Designing a minibinder for a cyanobacterial BLUF domain protein

Our target is a BLUF domain-containing protein from Cyanobacteriota.

Target sequence: MRLHRLIYLSCATDGLSYPDLRDIMAKSEVNNVRDGITGMLCYGNGMFLQTLEGDRQKVSETYARILKDPRHHSAEIIEFKGIEERTFINWSMRLVQLGEMDSDTIRRLRLKYSPAATFQPSSMTAEQCFRFLKELYDISQGS

Starting binder: MSENERAVVVVLENALKEVDEWARGELDVRPSFLLARILALLSIGGAYTEEEAKELEREIEEAFKNMSKEEKRRVLRRLAERYLELKREEQ

Computed backbone of the complex, before any changes:
């Protein structure tokens, strides 16, 4: 089975700028279209939580490039497994930025899976990370 | 059209949908983020150098201070549509 899902977290470097985040997003979207990868990137509280779905080799190669990116550190694989079908299919990459402008729905979602009021994926299990991302995905599609 | 340009077209079409969703209140993002994303994509697609895209971003963000939401929507859409129209004509 070659279709795989990766979920990983990492810490943004100090001083990550809005232009940095914009650049990460635009390049990921274009590269993922070419590689047949779909996914979501969640950013908040200095933390990244990302999922990528696609061919096992392409996802592995993409993760290797991600590990070399100096704009984050301390990456941890949460899940890498064969899947029967994609869960995150509408975007080559979707950014969800968590913070000051969050709706009541997003705030409740953070509290649902984290013991703190802030986004803290390092305190979450793999199943919690997946469900969090899936709920964000479903909210994004409701528009 | 190159494969890079084809990928940019696909992503820009999605960005246009997001601009309209934002304008309708269905997507909660800052318009400056939509602007920055579209200009970054146009740079990847070869319409501007990175330096030109930064300068244009700054100019348009300044103009946004005096624009309504609908005026911002039209600016964002026009940036993307110019590229999409040119690439459709090449096909």
């Amino acid at each position: 089975m070659r279709l795989h899902r990766l979920i990983y977290l990492s810490c943004a470097t100090d001083g990550l700028s809005y232009p940095d985040l914009r650049d990460i997003m635009a390049k990921s979207e274009v590269n993922n279209v070419r590689d047949g990868i779909t996914g979501m990137l969640c950013y908040g509280n200095g933390m990244f939580l990302q999922t990528l779905e696609g061919d096992r080799q392409k996802v592995s190669e993409t993760y290797a490039r991600i590990l070399k990116d100096p704009r984050h550190h301390s990456a941890e694989i949460i899940e890498f497994k064969g899947i029967e079908e994609r869960t995150f299919i509408n975007w080559s990459m979707r950014l969800v930025q968590l913070g000051e402008m969050d709706s009541d729905t997003i705030r409740r979602l953070r509290l649902k899976y984290s013991p703190a009021a802030t986004f803290q994926p390092s305190s979450m299990t793999a199943e919690q990370c997946f469900r969090f991302l899936k709920e964000l995905y479903d909210i994004s599609q409701g528009s | 059209m190159s494969e890079n340009e084809r990928a940019v077209v696909v992503v820009l079409e999605n960005a246009l949908k997001e601009v309209d969703e934002w304008a309708r209140g269905e997507l909660d993002v800052r318009p400056s983020f939509l602007l920055a994303r579209i200009l970054a994509l146009l740079s990847i697609g070869g319409a501007y150098t990175e330096e030109e895209a930064k300068e244009l971003e700054r100019e348009i963000e300044e103009a946004f201070k005096n624009m309504s939401k609908e005026e911002k929507r039209r600016v964002l859409r026009r940036l993307a549509e110019r590229y999409l129209e040119l690439k459709r004509e090449e096909q």

All the structures and outcomes here are computed predictions, not measurements, and real binding may differ.

1. We begin with the starting binder as the parent, our running best, and change S to F at position 32 and E to Y at position 57. S32 has no steady partner, while E57 forms a salt bridge with target R22. The predicted effect on binding is about neutral, so the parent stays. Both new rings graze target Y18, Y57 also brushes R22, and binder E50 comes near the like-charged target D23. The bridge may be dispensable, unless the rings make up for it.

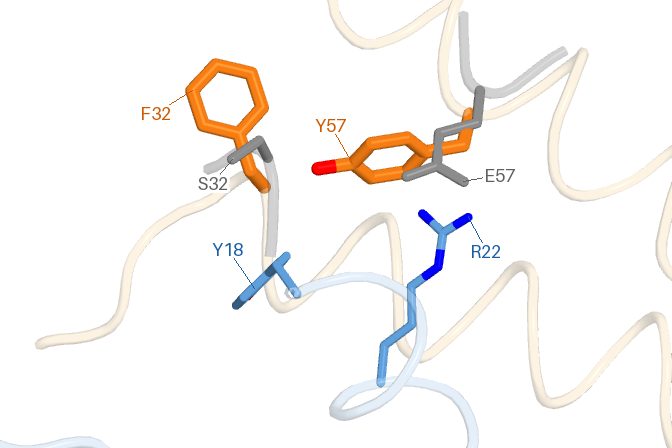
S to F at position 32 and E to Y at position 57, with old side chains gray, new ones orange, and target Y18 and R22 blue. Here and below, any dashes link polar atoms that lie close in one sampled model; a bond that most other predictions lack is treated as absent in the text.

2. Next is N to I at position 4, in the first helix, where N4 brushes target V30 and R34. Were the binder to take this on, we would expect essentially unchanged binding. I4 rests against V30, but that apparently adds little, and binder E50 again approaches target D23. We keep N4.

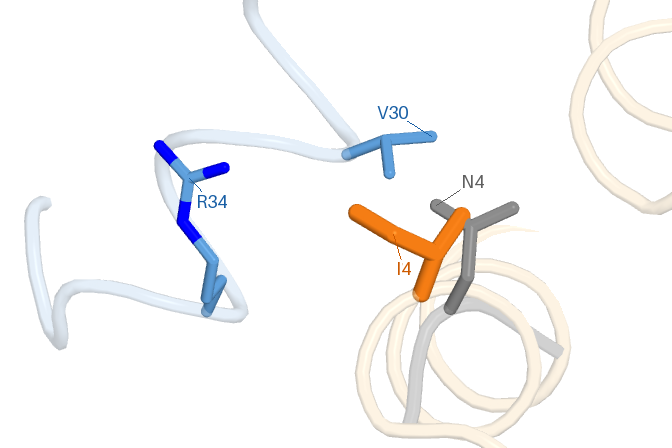
N to I at position 4, beside target V30 and R34.

3. This variant changes L to F at position 27, D to R at position 28 and A to R at position 36. In the loop, L27 grazes target R94 and D28 has no regular partner; on the second helix, A36 lies against target R22. Engineered into the parent, these changes greatly loosen predicted binding and are dropped. No reliable complex emerges. One possibility is that R36 crowds and repels the target's arginine.

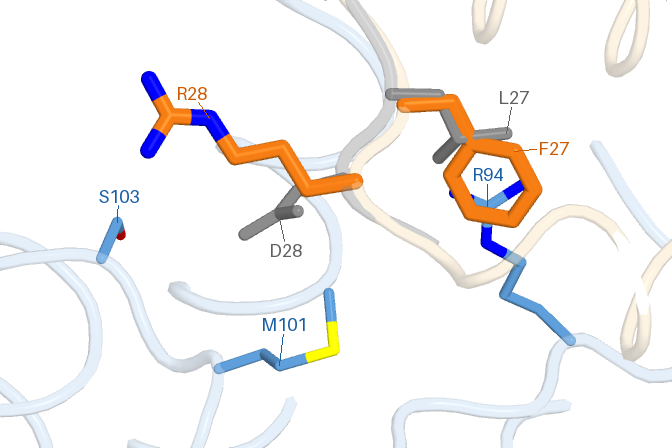
L to F at position 27 and D to R at position 28, overlaid on the parent's pose near target R94, M101 and S103.

4. Now we change R to N at position 37, I to Y at position 44 and E to Q at position 57. R37 and E57 form salt bridges with target E29 and R22, respectively, and I44 nestles against target A26, K27 and V30. The computed effect is negative, and the parent stands. The binder's placement becomes uncertain, perhaps because both charges vanish while a bulky ring meets the target helix.

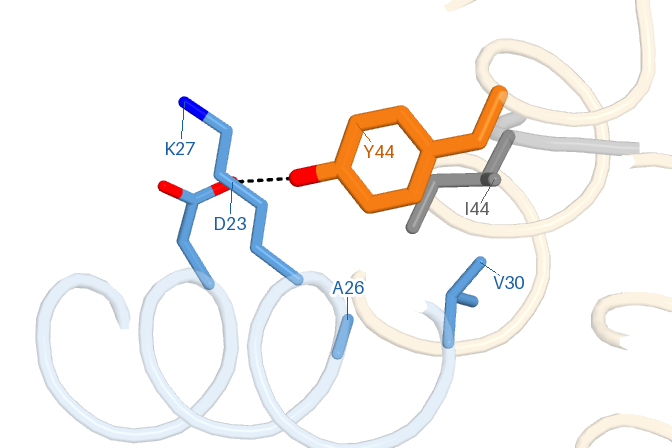
I to Y at position 44, with target D23, A26, K27 and V30.

5. Consider A to I at position 7 with R to H at position 30. A7 sits against target V30 and V33, and binder R30 just reaches target Y18. Were we to adopt the pair, predicted binding would weaken, so we pass. The variant has no dependable bound position. Isoleucine may be too bulky here, though we cannot separate it from the histidine.

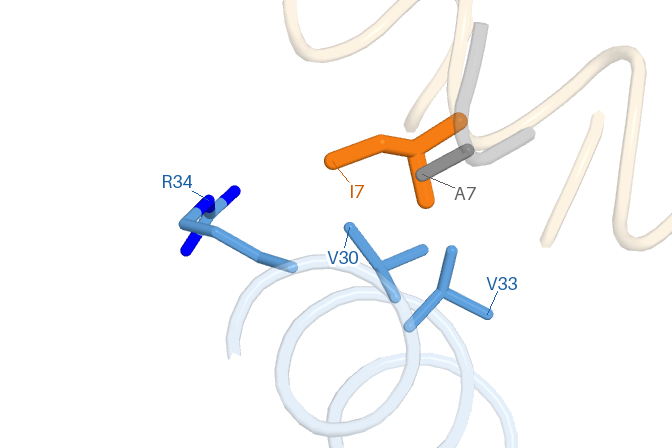
A to I at position 7, facing target V30, V33 and R34.

6. On the second helix, we change A to Y at position 36 and R to V at position 37. A36 contacts target R22, and R37 pairs with target E29. Built into the parent, the changes loosen modelled binding and are set aside. The binder finds no convincing fit, which could reflect crowding at 36, the missing charge at 37, or both.

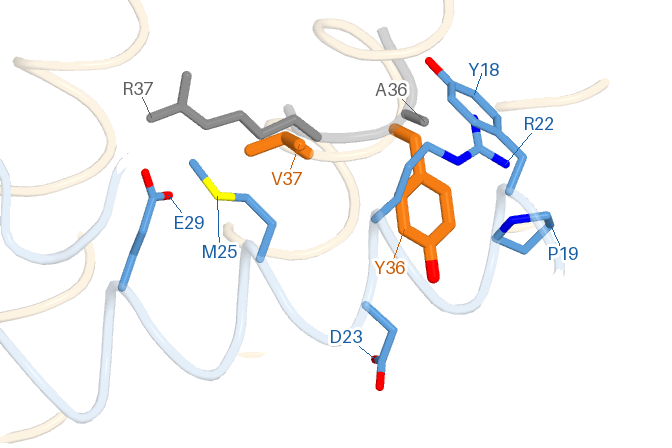
A to Y at position 36 and R to V at position 37, near target Y18, R22, M25 and E29.

7. Here we change V to A at position 8, which touches target V30, and S to N at position 32, which touches nothing consistently. The expected effect on binding is negative, so neither stays. With the docking uncertain, we can only suspect that trimming the valine removes useful hydrophobic contact.

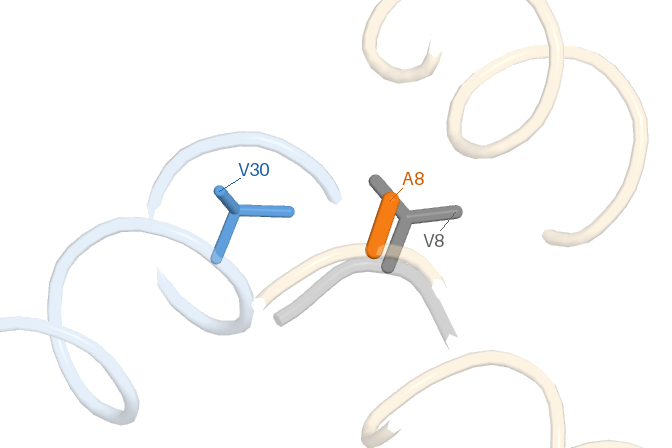
V to A at position 8, next to target V30.

8. Now take A to G at position 36, removing the methyl group that lies against target R22. Were the binder to take this on, the predicted result would be improved binding. G36 only skims R22. Glycine usually costs a helix some stability, but here it may leave room for the long arginine or let neighbouring residues settle better. This variant becomes the parent.

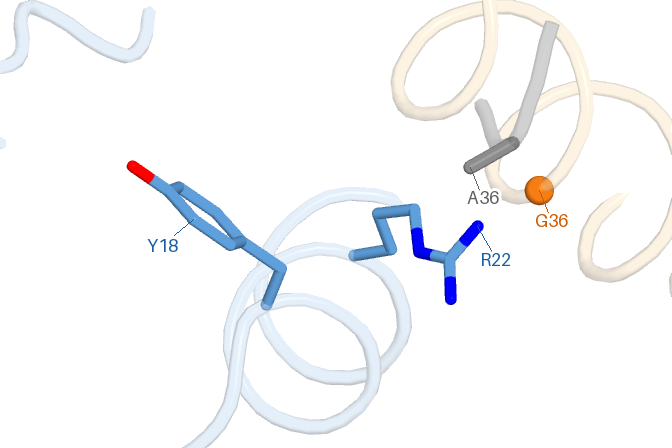
A to G at position 36, with target Y18 and R22.

9. We change S to T at position 32, R to K at position 37 and L to M at position 41. In this parent, S32 brushes target R22, R37 bridges to target E29, and L41 meets target A26. Together the changes loosen predicted binding and are discarded. T32 grazes target Y18, K37 keeps the bridge and lies along E29, and M41 spans target A26 and V30. Binder V8 loses its contact with V30, so the longer methionine may be displacing it.

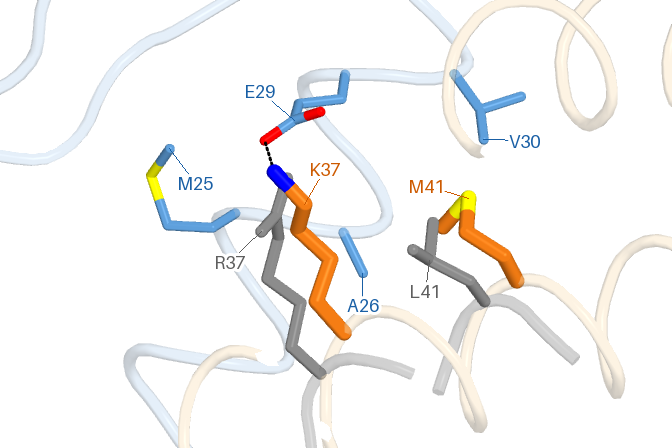
R to K at position 37 and L to M at position 41, with target M25, A26, E29 and V30.

10. Next come F to Y at position 33 and G to A at position 36. F33 presses against target R22 and L95, while G36 skims R22. The modelled effect is negative, and we keep the parent. A36 rests on R22 again, but Y33 merely brushes target Y18. Undoing the glycine probably costs something, and the tyrosine hydroxyl may also suit this partly hydrophobic patch poorly.

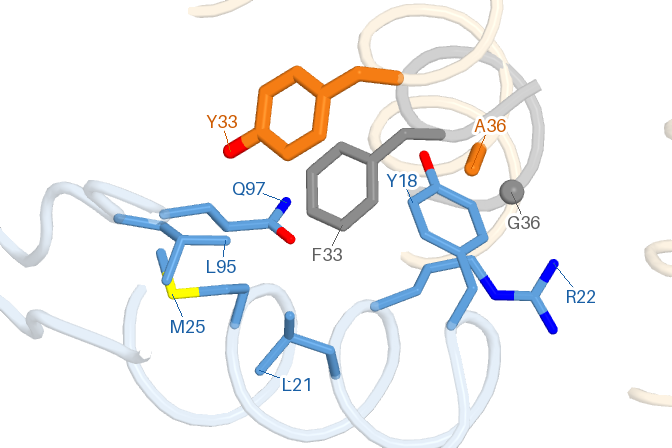
F to Y at position 33 and G to A at position 36, among target Y18, L21, R22 and L95.

11. We try S to D at position 32, where the serine lightly touches target R22. Were the binder to carry it, computed binding would be much the same. D32 makes no lasting contact, so its charge seems to find no partner despite the nearby arginine. The parent stays.

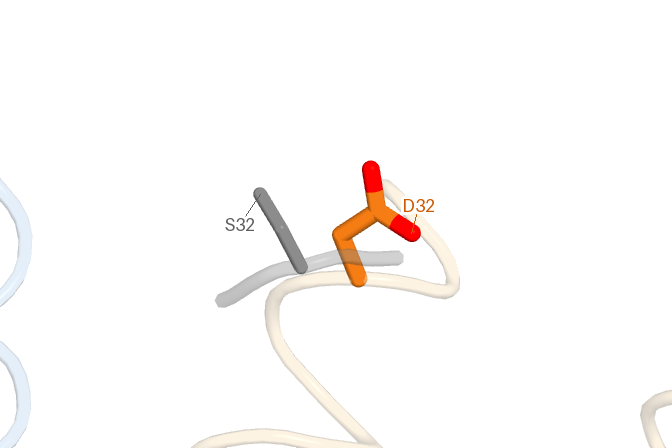
S to D at position 32, with no target residue near enough to draw.

12. Then comes S to A at position 43, a second-helix site with no steady target contact. Engineered into the parent, it roughly preserves predicted binding. The alanine does not engage the target either, which probably explains the indifference. We keep the serine.

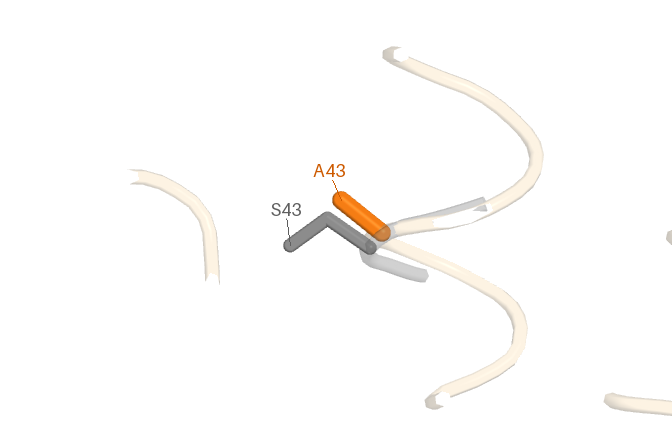
S to A at position 43, with no target residue in drawing range.

13. This variant changes S to T at position 2, R to K at position 37 and A to I at position 80. Only R37 engages the target, through its bridge to E29. The predicted effect is positive, and all three carry forward. K37 keeps the bridge and lies against target A26 and E29, while T2 and I80 stay off the interface. Binder E21 gains a bridge to target R94, though A7 loses target V30 and I44 loses target K27. Lysine may fit more snugly, but it is not tested alone, and it did not rescue variant 9.

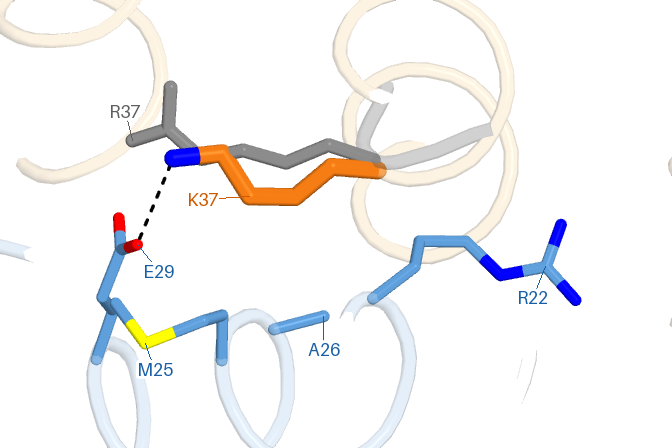
R to K at position 37, with target R22, M25, A26 and E29.

14. Now we change E to T at position 18 and G to E at position 36. E18 bridges to target R94 but sits near the like-charged target E29; G36 skims target R22. Were the binder to take on both, we would expect a large loss of binding, so the parent holds. No trustworthy arrangement appears. Glutamate could in principle pair with R22, but space may matter more there, and losing E18's bridge may also hurt.

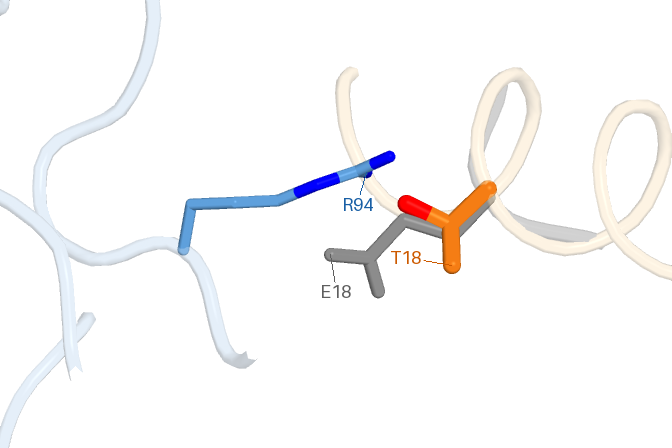
E to T at position 18, overlaid on the parent's pose beside target R94.

15. We change K to R at position 37, N to S at position 66 and I to V at position 80. K37 contacts target A26 and E29; the other two have no steady partners. Introduced into the parent, these loosen predicted binding and are dropped. R37 retains the E29 bridge but leans on target M25, while S66 and V80 remain uninvolved. Binder A7 and I44 recover their lost contacts, yet E21 loses target R94 and F33 loses target L21. This again suggests lysine seats the binder better, although position 80 changes in both comparisons.

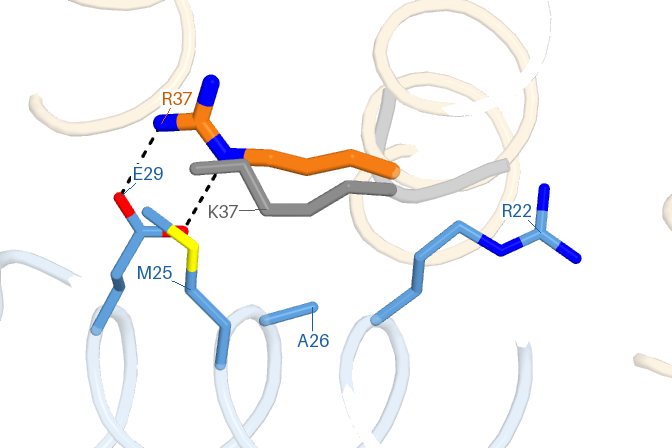
K to R at position 37, with target R22, M25, A26 and E29.

16. Next we combine S to D at position 32 with L to M at position 76. Neither old residue steadily touches the target in this parent. The computed effect on binding is positive, giving us a new parent. D32 just reaches target Y18, and M76, on the fourth helix, has no steady contact. These contacts do not explain the gain. Aspartate alone was neutral in an earlier parent, so the methionine or the altered background may matter.

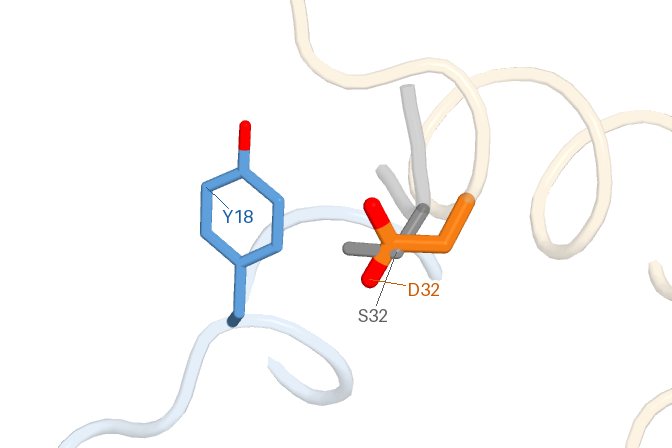
S to D at position 32, near target Y18.

17. We change R to A at position 30 and F to M at position 33. Both old residues lie against target Y18, and F33 also contacts target L21, R22 and L95. Were the binder to adopt these, predicted binding would fall, so we keep neither. A30 lets go of the target, M33 keeps its other partners but misses L95, and binder K37 fits less closely against target E29. The long arginine and broad ring probably cover this patch better.

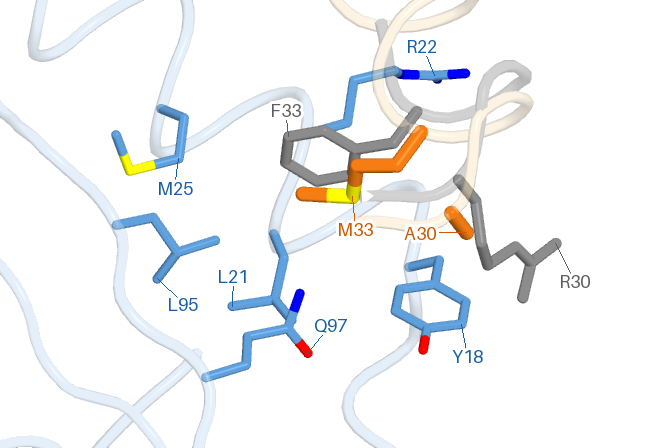
R to A at position 30 and F to M at position 33, with target Y18, L21, R22 and L95.

18. Here we change V to Y at positions 10 and 11, and G to D at position 36. V10 meets target V33, V11 meets target E29, V30 and V33, and G36 skims target R22. Engineered into the parent, the changes sharply loosen modelled binding and are rejected. The binder cannot be placed reliably. Tyrosines may wedge the helices apart, and aspartate fills the space that glycine leaves open.

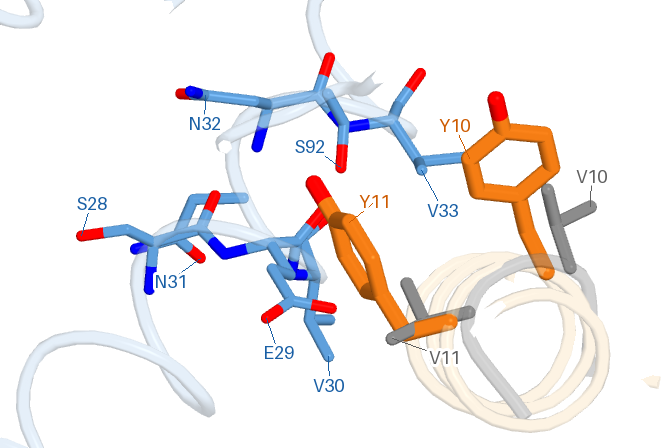
V to Y at positions 10 and 11, overlaid on the parent's pose near target E29, V30 and V33.

19. We change A to I at position 7, E to R at position 26 and R to F at position 30. A7 contacts target V30, V33 and R34, E26 grazes target S143, and R30 rests on target Y18. The predicted effect is strongly negative, and the parent stays. I7 and R26 keep the same partners, but F30 leaves Y18 and only brushes target M101. Binder E3 and V8 lose target R34 and V30, respectively. Isoleucine may prop the first helix away, consistent with variant 5, though both variants also replace R30.

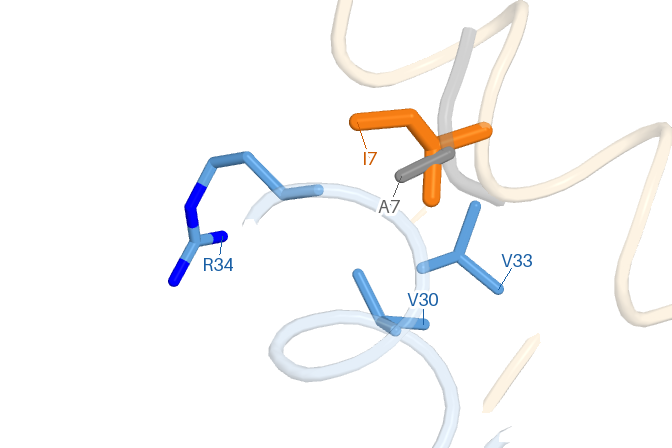
A to I at position 7, against target V30, V33 and R34.

The best design is variant 16, predicted to bind far better than the start. It carries T2, D32, G36, K37, M76 and I80.

Final binder: MTENERAVVVVLENALKEVDEWARGELDVRPDFLLGKILALLSIGGAYTEEEAKELEREIEEAFKNMSKEEKRRVMRRLIERYLELKREEQ

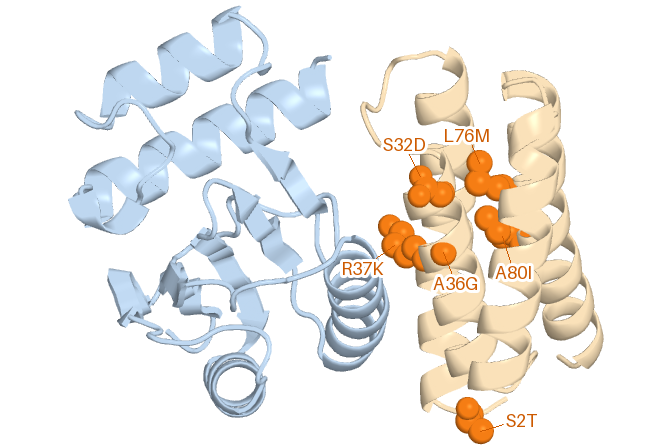
The final complex, with the target pale blue, the binder pale orange, and side chains that differ from the start as orange spheres.

So what does this target want? Along its helix from A26 to R34, the predictions favor compact hydrophobic side chains: binder A7, V8, V10 and V11 around target V30 and V33, and binder L41 and I44 over target A26. At the edge, binder E3 rests against target R34 and N4 hydrogen-bonds to it. They also favor phenylalanine at binder position 33, covering target Y18, L21, R22 and L95, with binder R30 alongside Y18.

Opposite target R22, the predictions favor glycine at position 36, the only gain traced to a single change. Opposite target E29, they favor a positive charge at position 37, probably lysine. Binder E57 bridges to target R22 but appears more replaceable. They argue against large or charged residues at 36, extra bulk at 7, 10, 11 or 44, a neutral residue at 37, and replacing binder V8, R30 or F33, although each of those warnings comes from changes made in combination.